Client: My target is a dinitrogenase iron-molybdenum cofactor biosynthesis domain-containing protein from Clostridia, and my binder is a nanobody.

Target: MKIAISSLDCGLDSKIDPRFGRAKFIVCYDSNTTDIECIDNSKNYNAVQGAGIKTAELVVQKNCDIVISGYLGPKAFNALNNANVKCYQKDSGTIAEAISEYEAGALSESTQANAKGHW

Starting nanobody: QVQLVESGGALVQPGGSLRLSCAASGFTFSVYIARWYRQAPGKEREWVAGMLSPDDLTSYEDSVKGRFTISRDDARNTVYLQMNSLKPEDTAVYYCNVYHSEQYWGQGTQVTVSS

This is the structural model for those sequences.
Amino acid sequence: MKIAISSLDCGLDSKIDPRFGRAKFIVCYDSNTTDIECIDNSKNYNAVQGAGIKTAELVVQKNCDIVISGYLGPKAFNALNNANVKCYQKDSGTIAEAISEYEAGALSESTQANAKGHW
Amino acid sequence: QVQLVESGGALVQPGGSLRLSCAASGFTFSVYIARWYRQAPGKEREWVAGMLSPDDLTSYEDSVKGRFTISRDDARNTVYLQMNSLKPEDTAVYYCNVYHSEQYWGQGTQVTVSS
């Protein structure tokens, strides 16, 4: 199971960036091998338009099975959903907490886009 | 500067046990992923076990499940691999790996399982 998390920085104690499309980093964790990759998302972070879709494409390219973030715009959510990437909501806390809470079944699945604060 | 030093590798008979240690310096053990890898002569390095602190979520490669246990001792800043029911195919150099914000590797310790 590969888990993508929108992040302010690369460390396990780094804070989640609740804005999926504008996160500077995407952290990908493989729960089967404990492998972890911190991906620089600065090109999408700085994009004039379409940052959410481009960030979703990055997540799909990395073969992630789920996304953990706070806020997803409609285009990003639809792109992830069309690629069978499930989205779970967490808008605060650390990367390590996000992983642990997902594995414990403590996160709610997002059923539609929720771009609060992204407009 | 983060440093990792493995120890505990030895020659043991099949069915024996060993405990490997990975002593860390240059950071505190608060939030990290600890892993053990191994590499037999002429083979690729393979992942063996991993643990996410603080909840100690563990995962194991299928061939070692039930025989090997990864653990930690925060007071000693050390990660362990307890290896039980050792088999000749467990013969390898064992490497410690730690991730906090980037990966760090030790130099390895040799484990040989032979009659």

How does the starting design sit?

Consultant: Every structure and outcome here is a computed prediction, with no experimental measurement behind it. Numbering runs sequentially along each chain and follows no antibody scheme.

In CDR1, the binder's V31 rests on target L12, I33 lies against target L12, Y29 and I36, and R35 hydrogen-bonds to the backbone of target T34, in a strand. Framework W47 covers target N32 and T33 and hydrogen-bonds to T34 and the T33 backbone.

CDR2 faces a helix: binder L52 meets target I99, D55 hydrogen-bonds to target S100, and L57 leans on target S100 and E103. Binder S59 bonds to the loop backbone at target N32.

In CDR3, Y99 contacts target L12 and I36 and hydrogen-bonds to the backbone of target C10. Binder H100 pairs backbone to backbone with target L12 and lies against D13.

Client: What does V31→S do in CDR1?

Consultant: It outperforms the starting design in silico. Valine's contact with target L12 gives way to a serine hydrogen bond with target D13, and binder S30 also gains a bond to D13. A small hydroxyl probably suits this acidic loop residue better than a hydrocarbon does. This variant becomes the parent sequence, on which further edits are made.

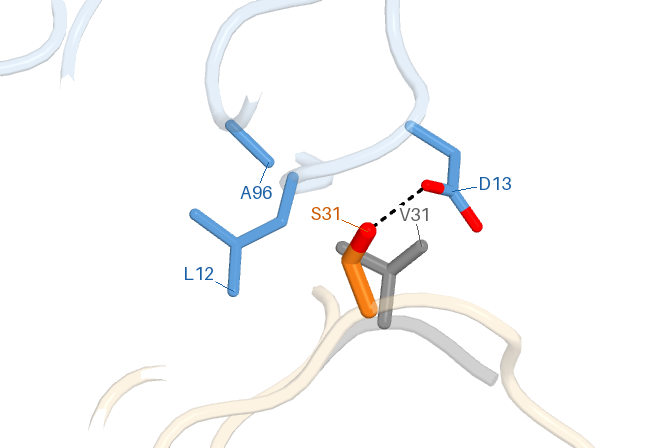
V31→S is shown near target L12, D13 and A96, with the old side chain gray, the new one orange and target residues blue. Each close-up shows one of several predicted models, with close polar atoms joined by dashes; the discussion ignores those that don't recur across predictions.

Client: And S30→G, next door?

Consultant: The variant ties with the parent sequence in silico. Glycine loses serine's hydrogen bond to target D13 and only grazes that residue, suggesting the bond is dispensable. The parent sequence keeps S30.

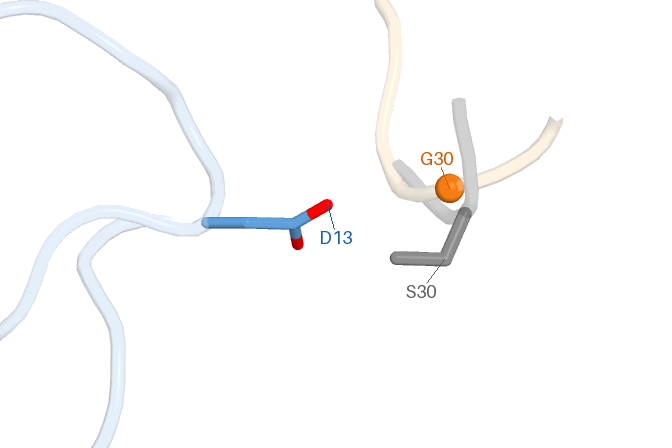
S30→G is shown beside target D13.

Client: How about G50→Q in CDR2?

Consultant: That underperforms badly in silico. Glycine sits just within reach of target T34, while the glutamine variant has no reliable predicted placement on the target. There may be no room for a side chain here, so glycine stays.

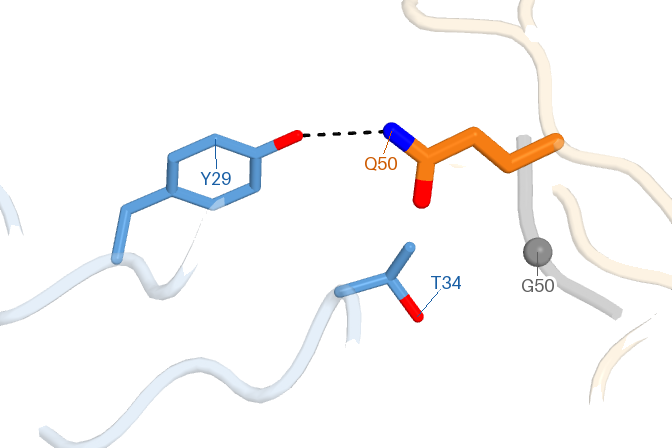
G50→Q is shown with target Y29 and T34.

Client: What happens with I33→L in CDR1?

Consultant: In silico, it underperforms by a wide margin and is dropped. Isoleucine fits against target L12, Y29 and I36, but with leucine the complex is too uncertain to assign contacts. The two are equal in size and both hydrophobic, so this patch likely depends on where the side chain branches.

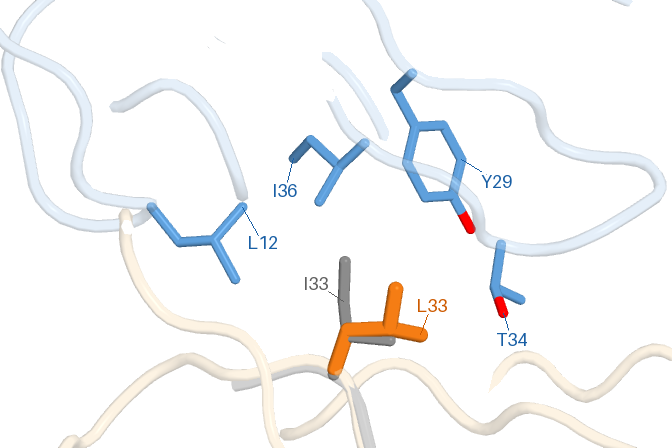
I33→L is laid onto the earlier design's pose beside target L12, Y29, T34 and I36.

Client: What about L52→M/S101→I, in CDR2 and CDR3?

Consultant: The pair heavily underperforms the parent sequence in silico, and neither edit is kept. Methionine meets target I99 as leucine does, and isoleucine, like serine, only brushes target C10 and G11. The contacts don't explain the drop, and neither edit can be singled out.

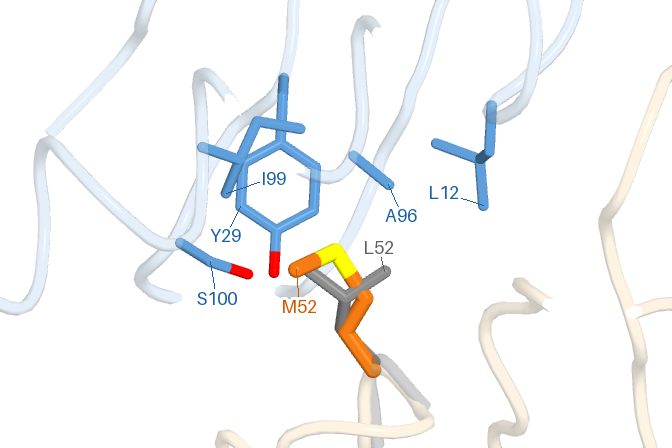
L52→M is shown among target L12, Y29, A96, I99 and S100.

Client: How does H100→N in CDR3 fare?

Consultant: It underperforms severely in silico, so histidine remains. Histidine lies against target D13 while its backbone bonds to target L12; asparagine leaves the docking unresolved. Since asparagine has the same backbone groups, the ring may be what holds that pairing in position.

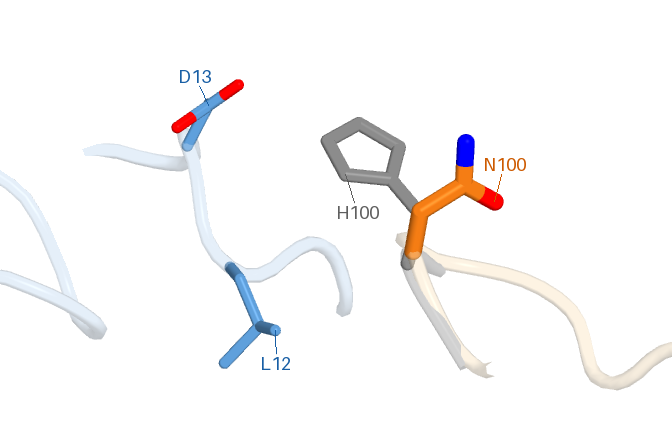
H100→N is overlaid on the earlier design's pose with target L12 and D13.

Client: Back in CDR1, what does S31→Y give?

Consultant: A variant that underperforms in silico. Tyrosine reaches target L12, D13 and A96 and hydrogen-bonds to target E97, while binder H100 gains a bond to D13. However, the bonds from binder S31 and S30 to D13 disappear. Touching more of the target apparently doesn't replace a small polar residue's fit at this loop. Serine stays.

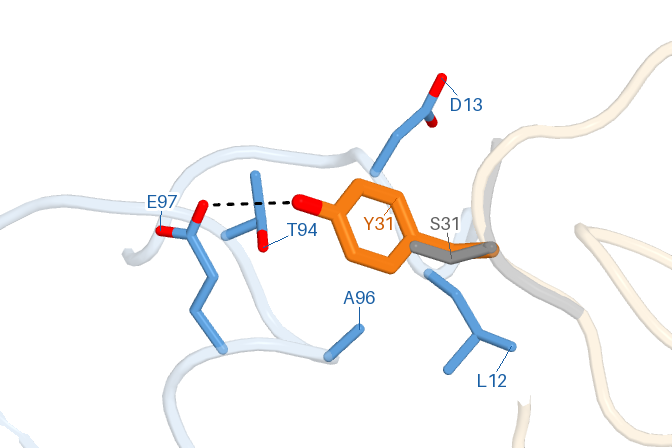
S31→Y is shown with target L12, D13, T94, A96 and E97.

Client: And D55→S in CDR2?

Consultant: This one underperforms sharply in silico and is set aside. Aspartate touches and hydrogen-bonds to target S100 on the helix, whereas serine yields no trustworthy complex. Serine can hydrogen-bond too, so aspartate's reach or charge probably matters.

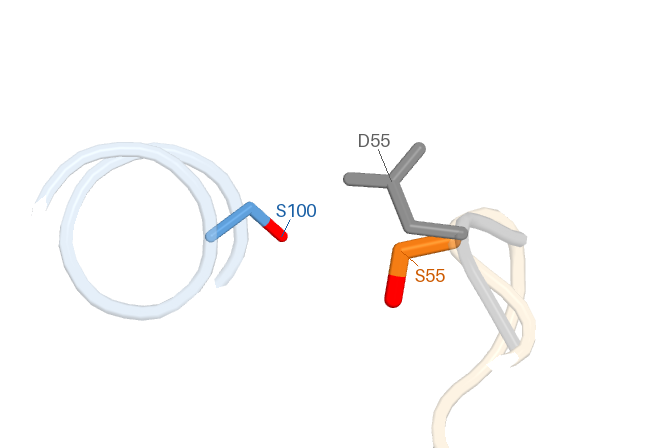
D55→S is placed on the earlier design's pose beside target S100.

Client: What does G50→N do in that same loop?

Consultant: It greatly underperforms in silico. Glycine's faint contact with target T34 gives way to an uncertain binding arrangement. Both amides fare poorly despite their different lengths, which suggests tight space or a backbone shape that needs glycine. G50 is retained.

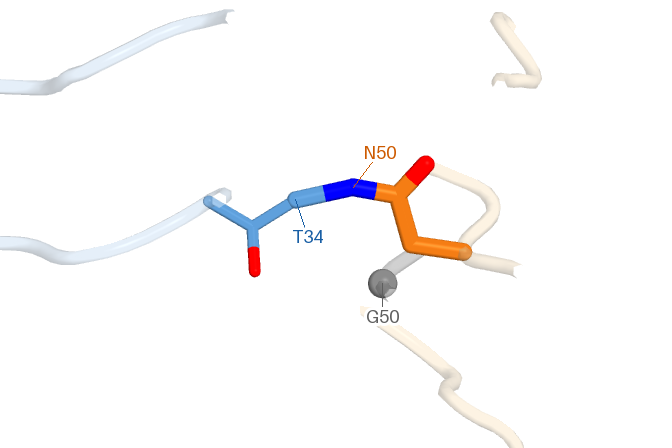
G50→N is shown next to target T34.

Client: What about combining I33→L/D55→S?

Consultant: Together they underperform by a large margin in silico, as each does alone. Isoleucine's fit against target L12, Y29 and I36 and aspartate's bond to target S100 have no dependable counterpart in the prediction. Neither edit rescues the other, and the parent sequence stands.

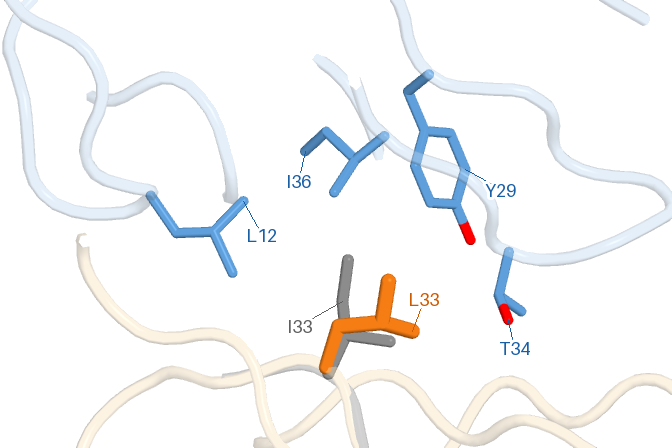
I33→L from the paired variant is laid onto the earlier design's pose near target L12, Y29, T34 and I36.

Client: How does R35→N in CDR1 compare?

Consultant: In silico it underperforms drastically, so arginine is kept. In the parent sequence, binder R35 lies along target T34, bonds to its backbone and forms a salt bridge with target D35. The asparagine variant can't be placed with confidence. A short, neutral side chain presumably lacks the reach and charge this strand favors.

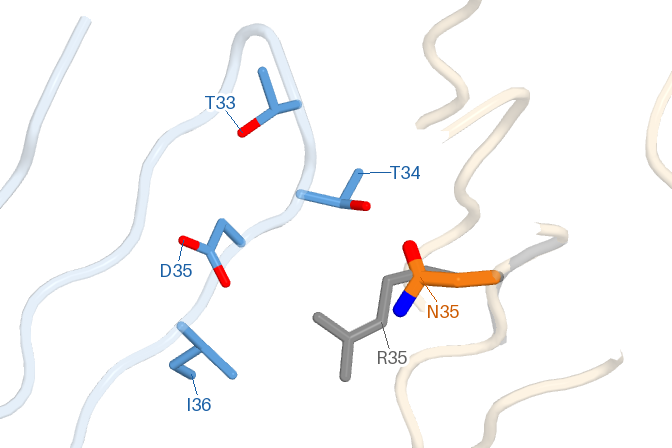
R35→N is superimposed on the earlier design's pose with target T33, T34, D35 and I36.

Client: And S101→R in CDR3?

Consultant: It comes out about level with the parent sequence in silico. Serine hardly reaches target C10 and G11, while arginine contacts G11 and forms a salt bridge with target D9. The cost of desolvating and ordering a flexible charged side chain may cancel that gain. The edit isn't carried forward.

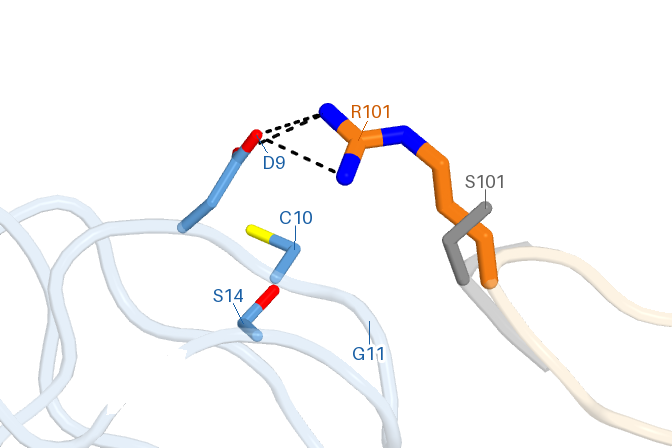
S101→R is shown with target D9, C10, G11 and S14.

Client: What comes of S30→N in CDR1?

Consultant: This variant outperforms the parent sequence in silico and takes its place. Serine's hydrogen bond to target D13 becomes a glancing contact, while binder R35 gains a hydrogen bond to target T34. The local contacts don't explain the gain, though a small shift in how the nanobody sits might.

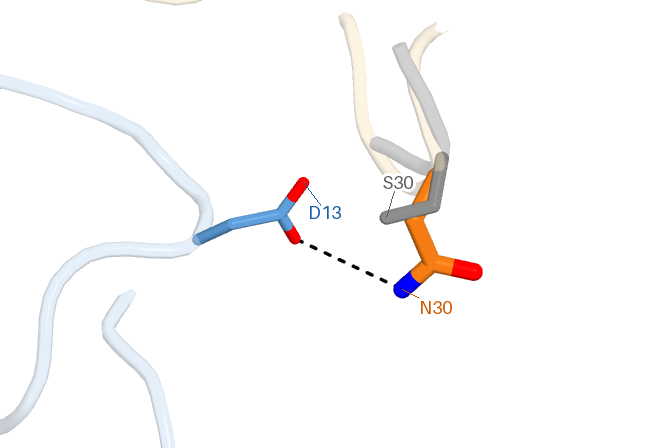
S30→N is shown beside target D13.

Client: What about Y99→W/E102→R in CDR3?

Consultant: The pair outperforms in silico, and both edits join the parent sequence. Tryptophan keeps tyrosine's contacts with target L12 and I36 but loses its bond to the target C10 backbone. Binder position 102 makes no lasting target contact before or after. Elsewhere, binder S31 and L52 settle against target L12, and R35 trades its newly gained bond to target T34 for close packing.

The larger ring may fill the hydrophobic patch better, and the charge reversal may suit an acidic target from a distance. No variant separates those effects.

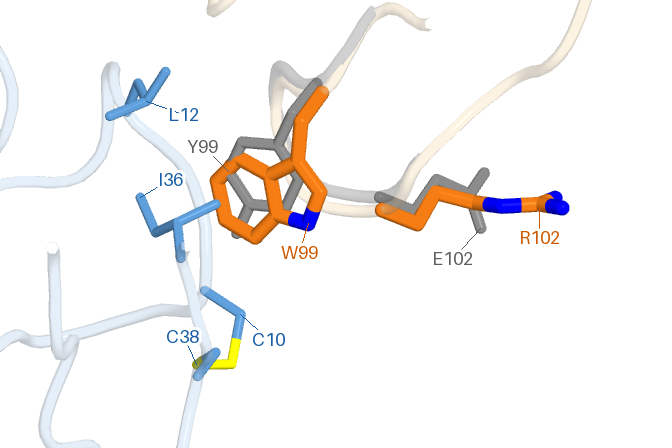
Y99→W/E102→R is shown with target C10, L12, I36 and C38.

Client: How does I33→L do in this parent sequence?

Consultant: Again it underperforms steeply in silico and is discarded. Isoleucine still nestles against target L12, Y29 and I36, and leucine again gives no credible docking. The apparent shape preference survives the surrounding edits.

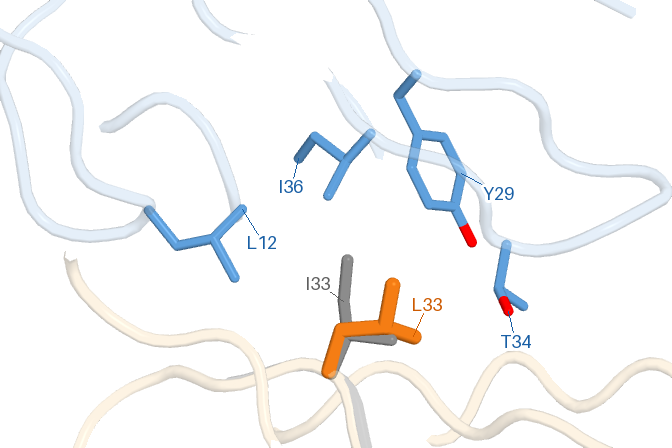
I33→L is set onto the earlier design's pose among target L12, Y29, T34 and I36.

Client: And L52→H in CDR2?

Consultant: It strongly underperforms in silico, so leucine stays. Leucine spans target L12 and I99, whereas the histidine variant has no well-defined position on the target. A rigid, polar ring probably fits poorly between those hydrophobic side chains.

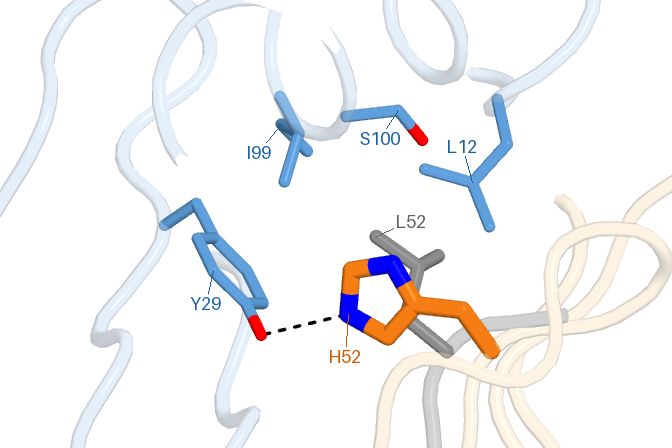
L52→H is shown with target L12, Y29, I99 and S100.

Client: Which design is best overall?

Consultant: The one carrying S30→N/V31→S/Y99→W/E102→R. It far outperforms the starting design in silico, and its interface is predicted with confidence.

Final nanobody: QVQLVESGGALVQPGGSLRLSCAASGFTFNSYIARWYRQAPGKEREWVAGMLSPDDLTSYEDSVKGRFTISRDDARNTVYLQMNSLKPEDTAVYYCNVWHSRQYWGQGTQVTVSS

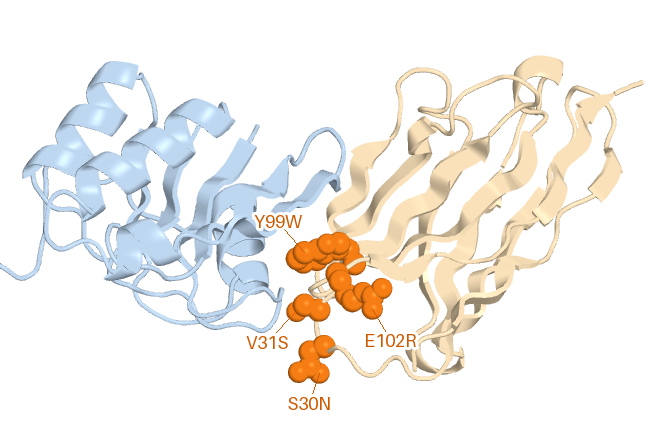
The whole final complex is shown with the target pale blue, the binder pale orange and the side chains that differ from the start as orange spheres.

Client: So what does this target want from a binder?

Consultant: The predictions favor closely fitted hydrophobic side chains over target L12, Y29, I36 and I99. On the binder, that means isoleucine at 33, leucine at 52 and an aromatic at 99, where tryptophan's advantage is seen only together with R102.

Around that core, they favor specific polar partners: a small hydroxyl at binder 31 for target D13, arginine at binder 35 for the strand at target T34, aspartate at binder 55 for target S100, and histidine at binder 100 along target L12 and D13. Asparagine is preferred at binder 30, which makes a backbone hydrogen bond to target D13 in the final complex. Binder W47, L57 and S59 also line the interface, though no edit tests them.

The predictions disfavor leucine at binder 33, histidine at 52, tyrosine at 31, amides in place of G50, the L52→M/S101→I pair, and the shorter replacements tried at 35, 55 and 100. Extra contacts alone, as with arginine at 101, don't guarantee better predicted binding.